Designing a minibinder against ThiS

The starting design is a helical minibinder of 93 residues, and it has no confidently predicted position on its target, the bacterial thiamine biosynthesis protein ThiS. Every structure and binding outcome here comes from computation, not measurement.

Target sequence: MNNMNTAPQDTIQVNGHPVPLTEGLSVADAVADLTGRDITAAGRAADGRPLGIAVALDHAVVPRSRWSDTLLEANQTVEIVTAVQGG

Starting binder: SKFSEEEEEEYLKIIRSAKSLDELAEKVLKFARKNGGLSYLDLVYDLGVVLYREIKKANKEGKEEDAKELIEISDEVEELYSKVREERKRRAQ

In silico complex, binder last:
């Protein structure tokens, strides 16, 4: 028995990890959740510094000014990229 | 988008030739103004797409300084996109 079908729940993928989808969740919300940073409606960190990230939804770049009014839908993929500090 | 293949090639040359954030932003703005503004919101969006791809590539290759510079340019392009989009909305009839 390897049928692992669970009851359906709406999810999205964020950087390759499934995340539960709630009604009205935006790209800005996903960024805030992943980064742990406070994100304004304009897609900026609340401290006024640049976030240093770029975001794509289903492989299409979402400009920062569009994050708060871009709602997520089930099975969408969010990619969040930043500069990675190498060793 | 209404970009001709020649316009796209010139745009890519601008991206490759700029040696500073200020130079890139200035050249992109100049290019967009010369094209009558009809497609320059799309042009600025496409610049963002190229930068996104280059950031991912730099990260995969462990080029931290390159990724940091590309993200700084990306932030400027995001500001430009906002300004262009607002200007277009203001002129809408």
């Amino acid at each position: 028995m390897n049928n692992m079908n669970t009851a359906p729940q709406d999810t999205i993928q964020v950087n390759g990890h499934p995340v539960p989808l709630t009604e009205g969740l935006s790209v800005a919300d996903a960024v805030a959740d992943l980064t742990g940073r406070d994100i304004t409606a304009a897609g900026r960190a609340a401290d006024g510094r640049p976030l240093g990230i770029a975001v794509a939804l289903d492989h299409a770049v979402v400009p920062r000014s569009r994050w708060s009014d871009t709602l997520l839908e089930a099975n969408q993929t969010v990619e969040i990229v930043t500069a990675v500090q190498g060793g | 988008s209404k970009f001709s293949e020649e316009e796209e090639e010139e745009y890519l040359k601008i991206i490759r030739s700029a040696k500073s954030l200020d130079e890139l932003a200035e050249k992109v703005l100049k290019f967009a103004r010369k094209n009558g503004g009809l497609s320059y919101l799309d042009l600025v969006y496409d610049l963002g797409v190229v930068l996104y791809r280059e950031i991912k590539k730099a990260n995969k290759e462990g080029k931290e300084e390159d990724a940091k510079e590309l993200i700084e340019i990306s932030d400027e392009v995001e500001e430009l996109y906002s300004k262009v989009r607002e200007e277009r909305k203001r002129r809408a009839q």

Each design mutates the best binder so far, called the incumbent, and is compared with it. Mutations always refer to binder residues.

Design 1. Tyr45Phe, in helix 3, is predicted to be harmful to binding. It removes a hydroxyl and keeps the aromatic ring. Neither version docks reliably, so the comparison is tentative and no contact explains it. The starting design remains the incumbent.

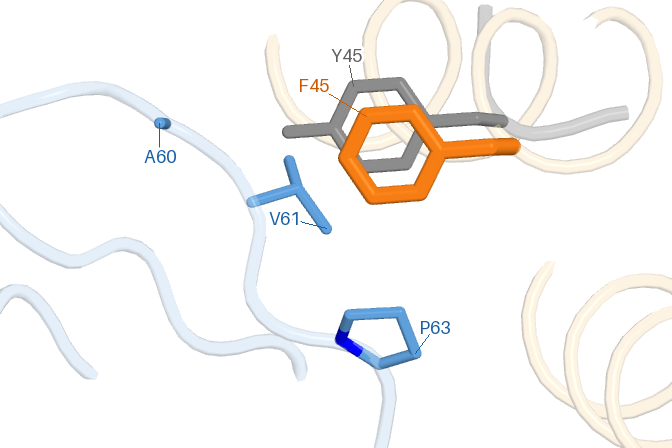
Tyr45Phe near target Ala60, Val61 and Pro63, with the old side chain gray, the new one orange and target residues blue. The close-ups each come from a single predicted structure, whose polar contacts are dashed; the text follows the consensus of the predictions, so the two can differ.

Design 2. With Ala67Tyr, in helix 4, the binder is expected to hold the target less tightly. A methyl group gives way to a large ring, but the placement is still too uncertain to blame crowding. The mutation is dropped.

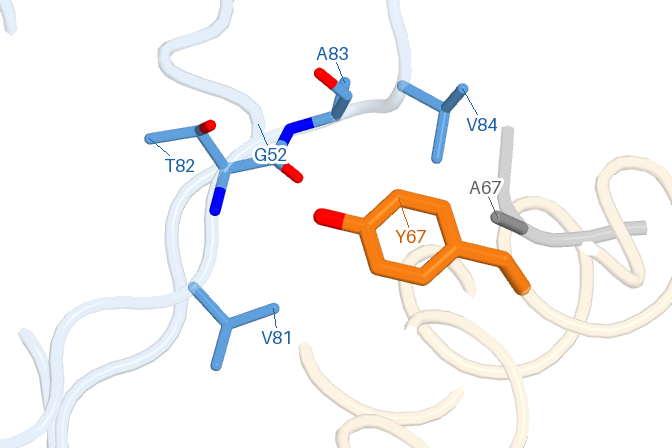
Ala67Tyr near target Gly52 and Val81 through Val84.

Design 3. For Lys56Asn in helix 3 with Tyr81His in helix 4, the prediction in a word is worse. The pair removes a positive charge and shrinks a ring. With no dependable pose, the cause is unknown, and neither is kept.

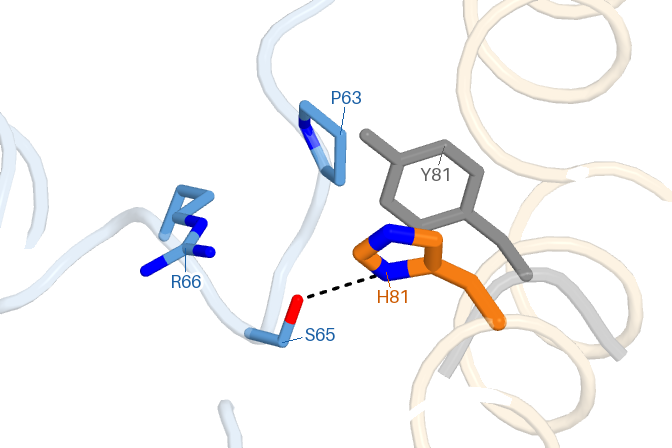
Tyr81His near target Pro63, Ser65 and Arg66.

Design 4. Glu64Val with Glu78Ile, both in helix 4, registers a decrease in predicted binding. Two acids become branched hydrophobic residues, yet the binder still finds no clear site. The incumbent stands.

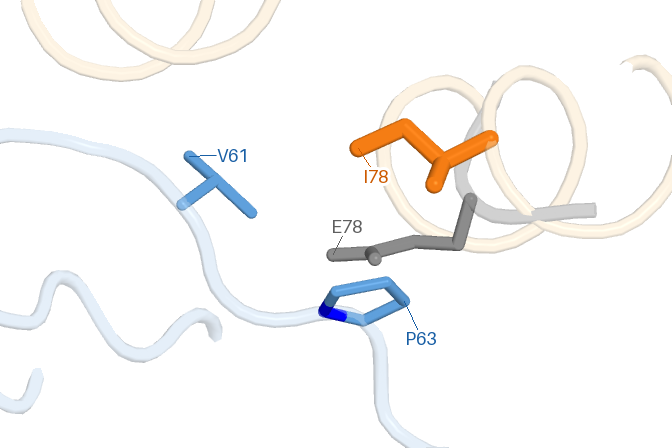
Glu78Ile near target Val61 and Pro63, with the old binder laid onto the new pose.

Design 5. Glu64Asn with Ala67Glu is computed to be detrimental to binding. In effect, a negative charge moves one turn along helix 4. Docking remains unresolved, leaving no contacts to interpret, and both are discarded.

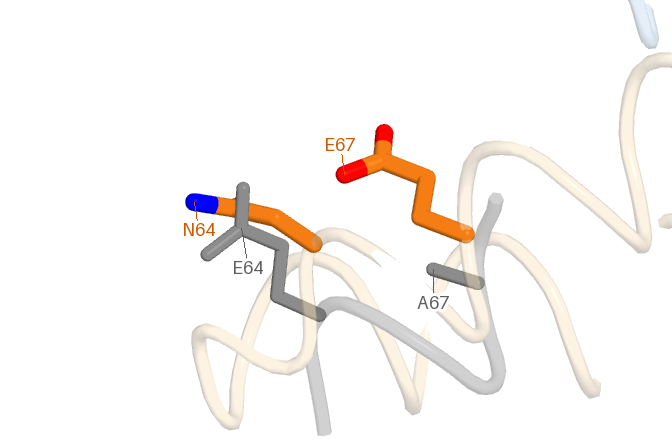
Glu64Asn and Ala67Glu, with the old binder laid onto the new pose and no target residue near enough to draw.

Design 6. With Asp75Gln, in helix 4, the binder is predicted to bind more tightly. A defined pose now emerges. Gln75 hydrogen-bonds to the backbone of target Ile53, and its own backbone bonds to target Arg64. The longer, neutral amide can donate a hydrogen bond, which aspartate ordinarily cannot, and this may help seat the helix. This design becomes the incumbent.

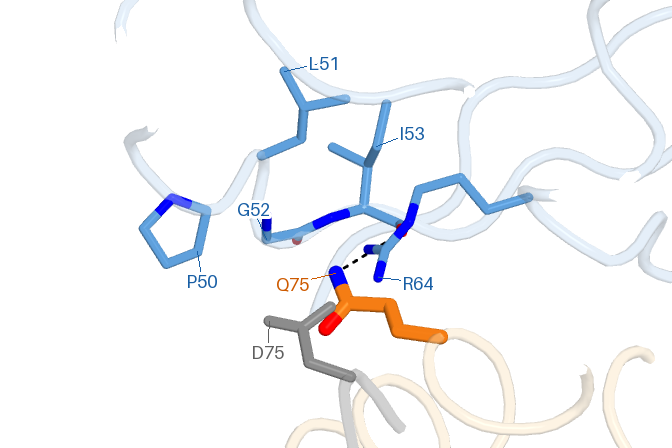
Asp75Gln near target Pro50 through Ile53 and Arg64.

Design 7. Leu29Glu in helix 2 with Glu78Asp in helix 4 is, in short, much better by prediction. Position 29 has no persistent target contact before or after. Glu78 rests against target Ser65, whereas Asp78 packs against target Pro63 and Arg64, forming both a salt bridge and a hydrogen bond to the backbone of Arg64. The shorter acid seems well matched to this site, although the two mutations are not tested separately.

Helix 3 also resettles. Binder Tyr45 now packs against target Val61 and bonds to its backbone, while binder Gly48 and Leu51 lose their contacts with that valine. Binder Tyr52 moves from target His59 to Ala54. Both mutations carry forward.

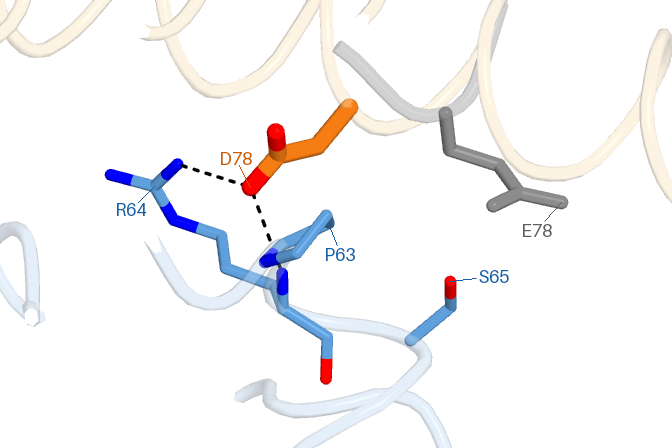
Glu78Asp near target Pro63, Arg64 and Ser65.

Design 8. Asp78Tyr registers a large decrease in predicted binding. The ring lies against target Pro63 and Arg66, but the salt bridge and hydrogen bond to Arg64 are gone. Binder Tyr45 also loses target Val61, and binder Tyr52 loses target Ala54. New contacts from binder Ile55 and Gln75 do not compensate. This single mutation suggests that the small acid helps position the whole interface, and Asp78 stays.

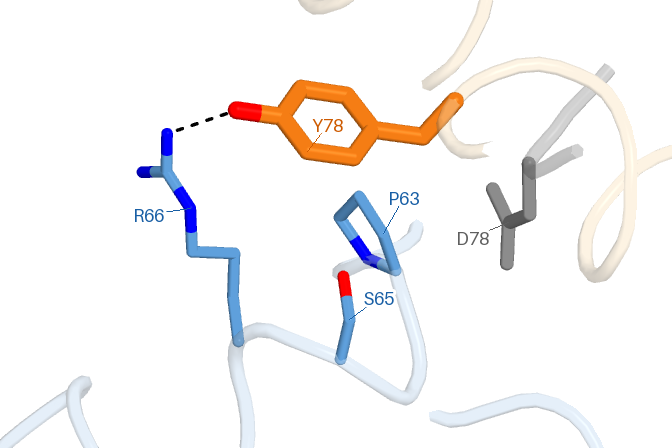
Asp78Tyr near target Pro63, Ser65 and Arg66, with the old binder laid onto the new pose.

Design 9. Glu64Arg with Asp78Asn is predicted to be very harmful to binding. In the incumbent, Glu64 packs against target Val84 and Gln85, and Asp78 pairs with target Arg64. The variant no longer has a reliable pose. Asparagine keeps the size of aspartate without its charge, so a lost salt bridge is a plausible cause, but the charge reversal at binder position 64 may matter too. Neither is kept.

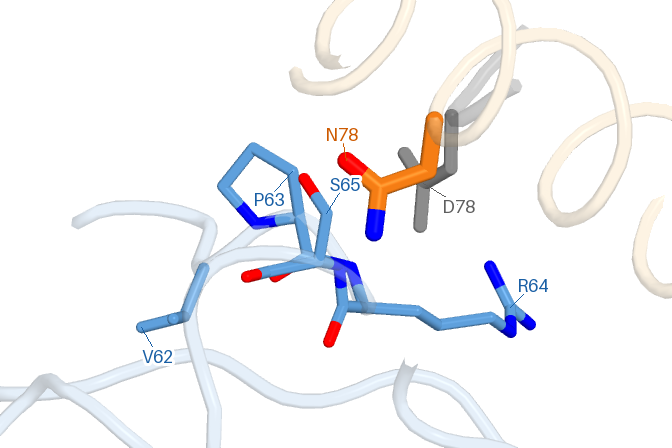
Asp78Asn near target Val62 through Ser65, with the variant laid onto the earlier design's pose.

Design 10. With Ser74Trp and Gln75Glu, in helix 4, the binder is expected to bind about as tightly as the incumbent. Ser74 hydrogen-bonds to target Arg64; Trp74 instead covers target Ala54 and Val61 and bonds to the backbone of Ile53. Gln75, by now packed against Arg64, gives way to a glutamate that forms a salt bridge with it and bonds to the backbone of target Gly52. The new interactions may merely offset those given up, and the incumbent is unchanged.

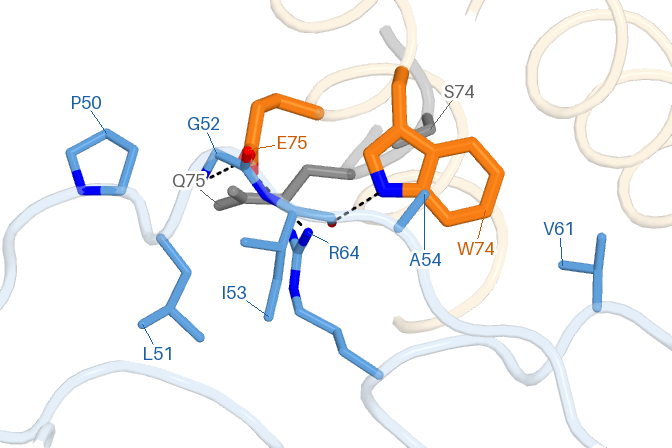
Ser74Trp and Gln75Glu near target Pro50 through Ala54, Val61 and Arg64.

Design 11. For Asn59Ser in helix 3 with Glu79Met in helix 4, the one-word forecast is neutral. Asn59 bonds to the backbone at target Thr82 and Val84 and packs against Ala83 and Val84; the shorter serine keeps only the Thr82 bond. Met79 just grazes target Arg44, where the glutamate makes a salt bridge. New packing by binder Val49 and Lys56 may make up the difference. The pair is not adopted.

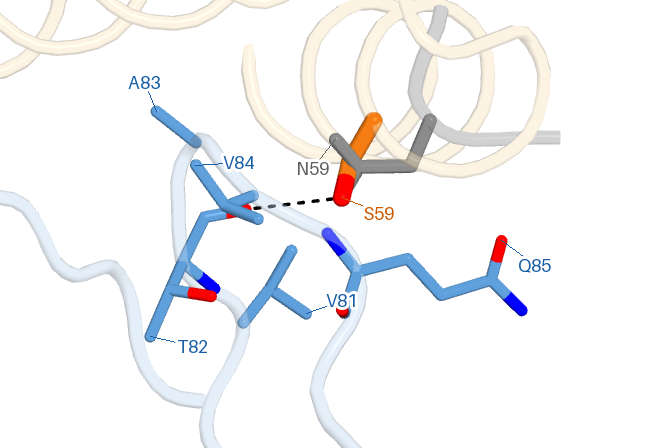
Asn59Ser near target Val81 through Gln85.

Design 12. Lys68Leu with Ser82Leu, both in helix 4, shows a steep fall in computed binding. Leu68 packs against target Ala83 as the lysine does, and Leu82 presses on target Ser65, which Ser82 only brushes. As in design 8, binder Tyr45 loses target Val61 and binder Tyr52 loses target Ala54. Added bulk beside Ser65 might displace the binder, though either leucine could be responsible. Both are dropped.

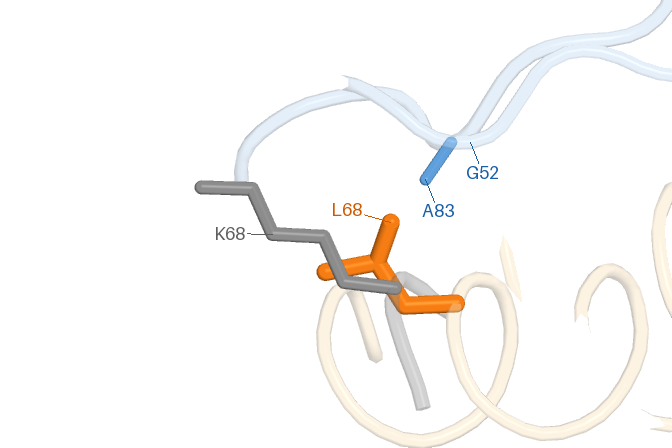
Lys68Leu near target Gly52 and Ala83.

Design 13. Gly48Leu in helix 3 with Ser74Phe in helix 4 is predicted to be beneficial for binding. Gly48 hardly reaches target Val61, whereas Leu48 packs against target Pro63. Phe74 gives up the serine's hydrogen bonds to target Arg64 and covers Ala54 and Val61. Arg64 gains a salt bridge from binder Glu79, and binder Arg85 now bonds to the backbone of target Ser65.

Burying this nonpolar patch probably helps. However, Trp74 covers the same two residues in design 10 without a net gain, so the ring alone cannot be credited. Both mutations enter the incumbent.

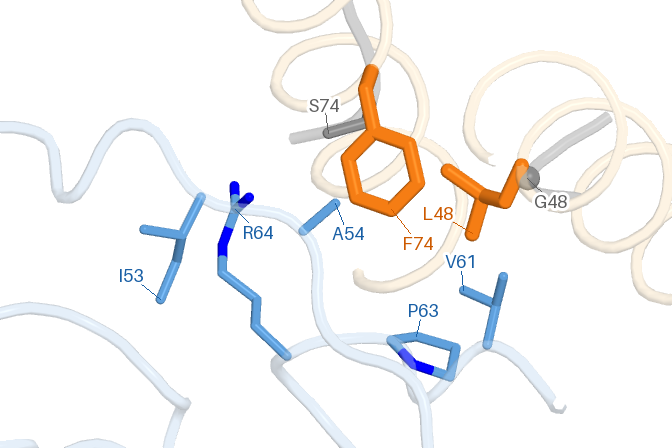
Gly48Leu and Ser74Phe near target Ile53, Ala54, Val61, Pro63 and Arg64.

Design 14. With Gly62Asp, in the loop between helices 3 and 4, and Tyr81Trp, the binder is modelled to bind about as tightly as before. Asp62 loses the glycine's faint contact with target Gly86. Trp81 keeps the packing on target Pro63 and extends to Arg66. Binder Ser82 gains a hydrogen bond to target Ser65, while binder Arg85 loses its links to target Ser65 and Asp69. The exchange looks even, and the incumbent stays.

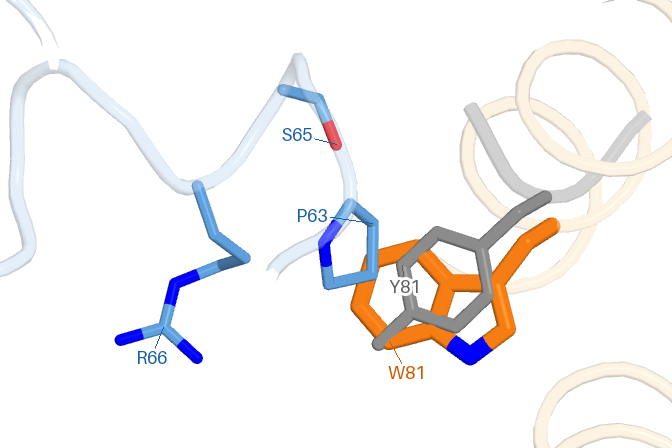
Tyr81Trp near target Pro63, Ser65 and Arg66.

Design 15. Tyr81Phe with Arg85Tyr, in helix 4, can be summed up as neutral for predicted binding. Phe81 still packs against target Pro63, suggesting that the hydroxyl is dispensable. Arg85 bonds to target Ser65 and pairs with Asp69, but also lies against the like-charged Arg66. Tyr85 simply packs against Ser65 and Arg66, so relief from repulsion may balance the lost polar bonds. Neither mutation carries forward.

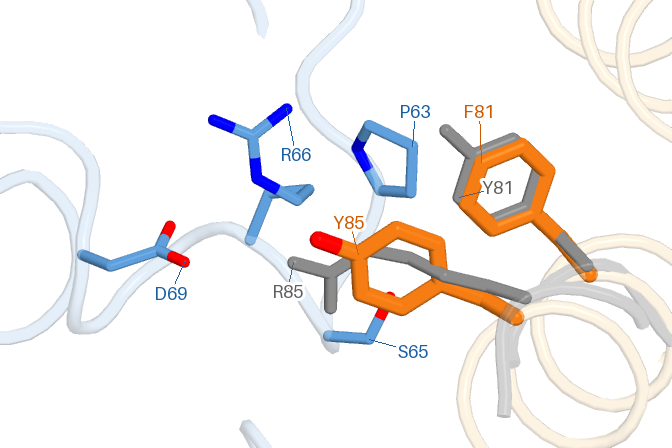
Tyr81Phe and Arg85Tyr near target Pro63, Ser65, Arg66 and Asp69.

Design 16. Ala67Glu with Phe74Ala registers a large decrease in expected binding. Ala67 sits against target Ala83, whereas Glu67 only skims Val81. Ala74 no longer reaches target Ala54 and Val61. Binder Asn59 and Glu64 also lose their contacts with target Val84 and Gln85, respectively. Uncovering the nonpolar patch and putting a charge at a snug site could both contribute. The incumbent stands.

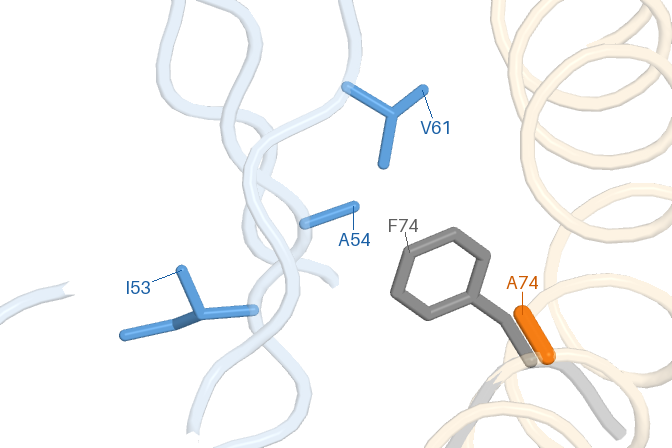
Phe74Ala near target Ile53, Ala54 and Val61.

The best binder overall is design 13, which carries Leu29Glu, Gly48Leu, Ser74Phe, Asp75Gln and Glu78Asp. It has a confidently modelled interface and is predicted to bind far better than the starting design.

Final binder: SKFSEEEEEEYLKIIRSAKSLDELAEKVEKFARKNGGLSYLDLVYDLLVVLYREIKKANKEGKEEDAKELIEIFQEVDELYSKVREERKRRAQ

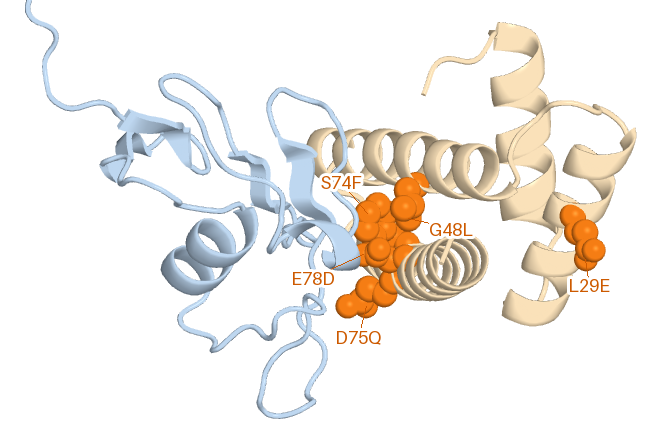
The final complex, with the target pale blue, the binder pale orange and side chains that differ from the start as orange spheres.

The predictions favor a binder that covers the target's nonpolar patch at Ala54, Val61 and Pro63 while engaging the neighboring Arg64. On helix 3, binder Tyr45, Leu48 and Tyr52 supply the packing, with the tyrosines adding hydrogen bonds. Helix 4 adds a ring at position 74 and another at 81, where tyrosine, phenylalanine and tryptophan all seem acceptable. A short acid at binder position 78 is favored against target Arg64, and glutamine is preferred to aspartate at 75.

Toward the target's C-terminus, binder Asn59 and Glu64 bond to the backbone, while Ala67, Lys68 and Ile71 pack around target Ala83. Binder positions 59, 62, 79 and 85 appear more forgiving. The clearest thing to avoid is tyrosine in place of Asp78. On the evidence of paired mutations, the predictions also disfavor neutralizing Asp78 while reversing the charge at 64, placing leucines at 68 and 82, and removing the ring at 74 while putting an acid at 67.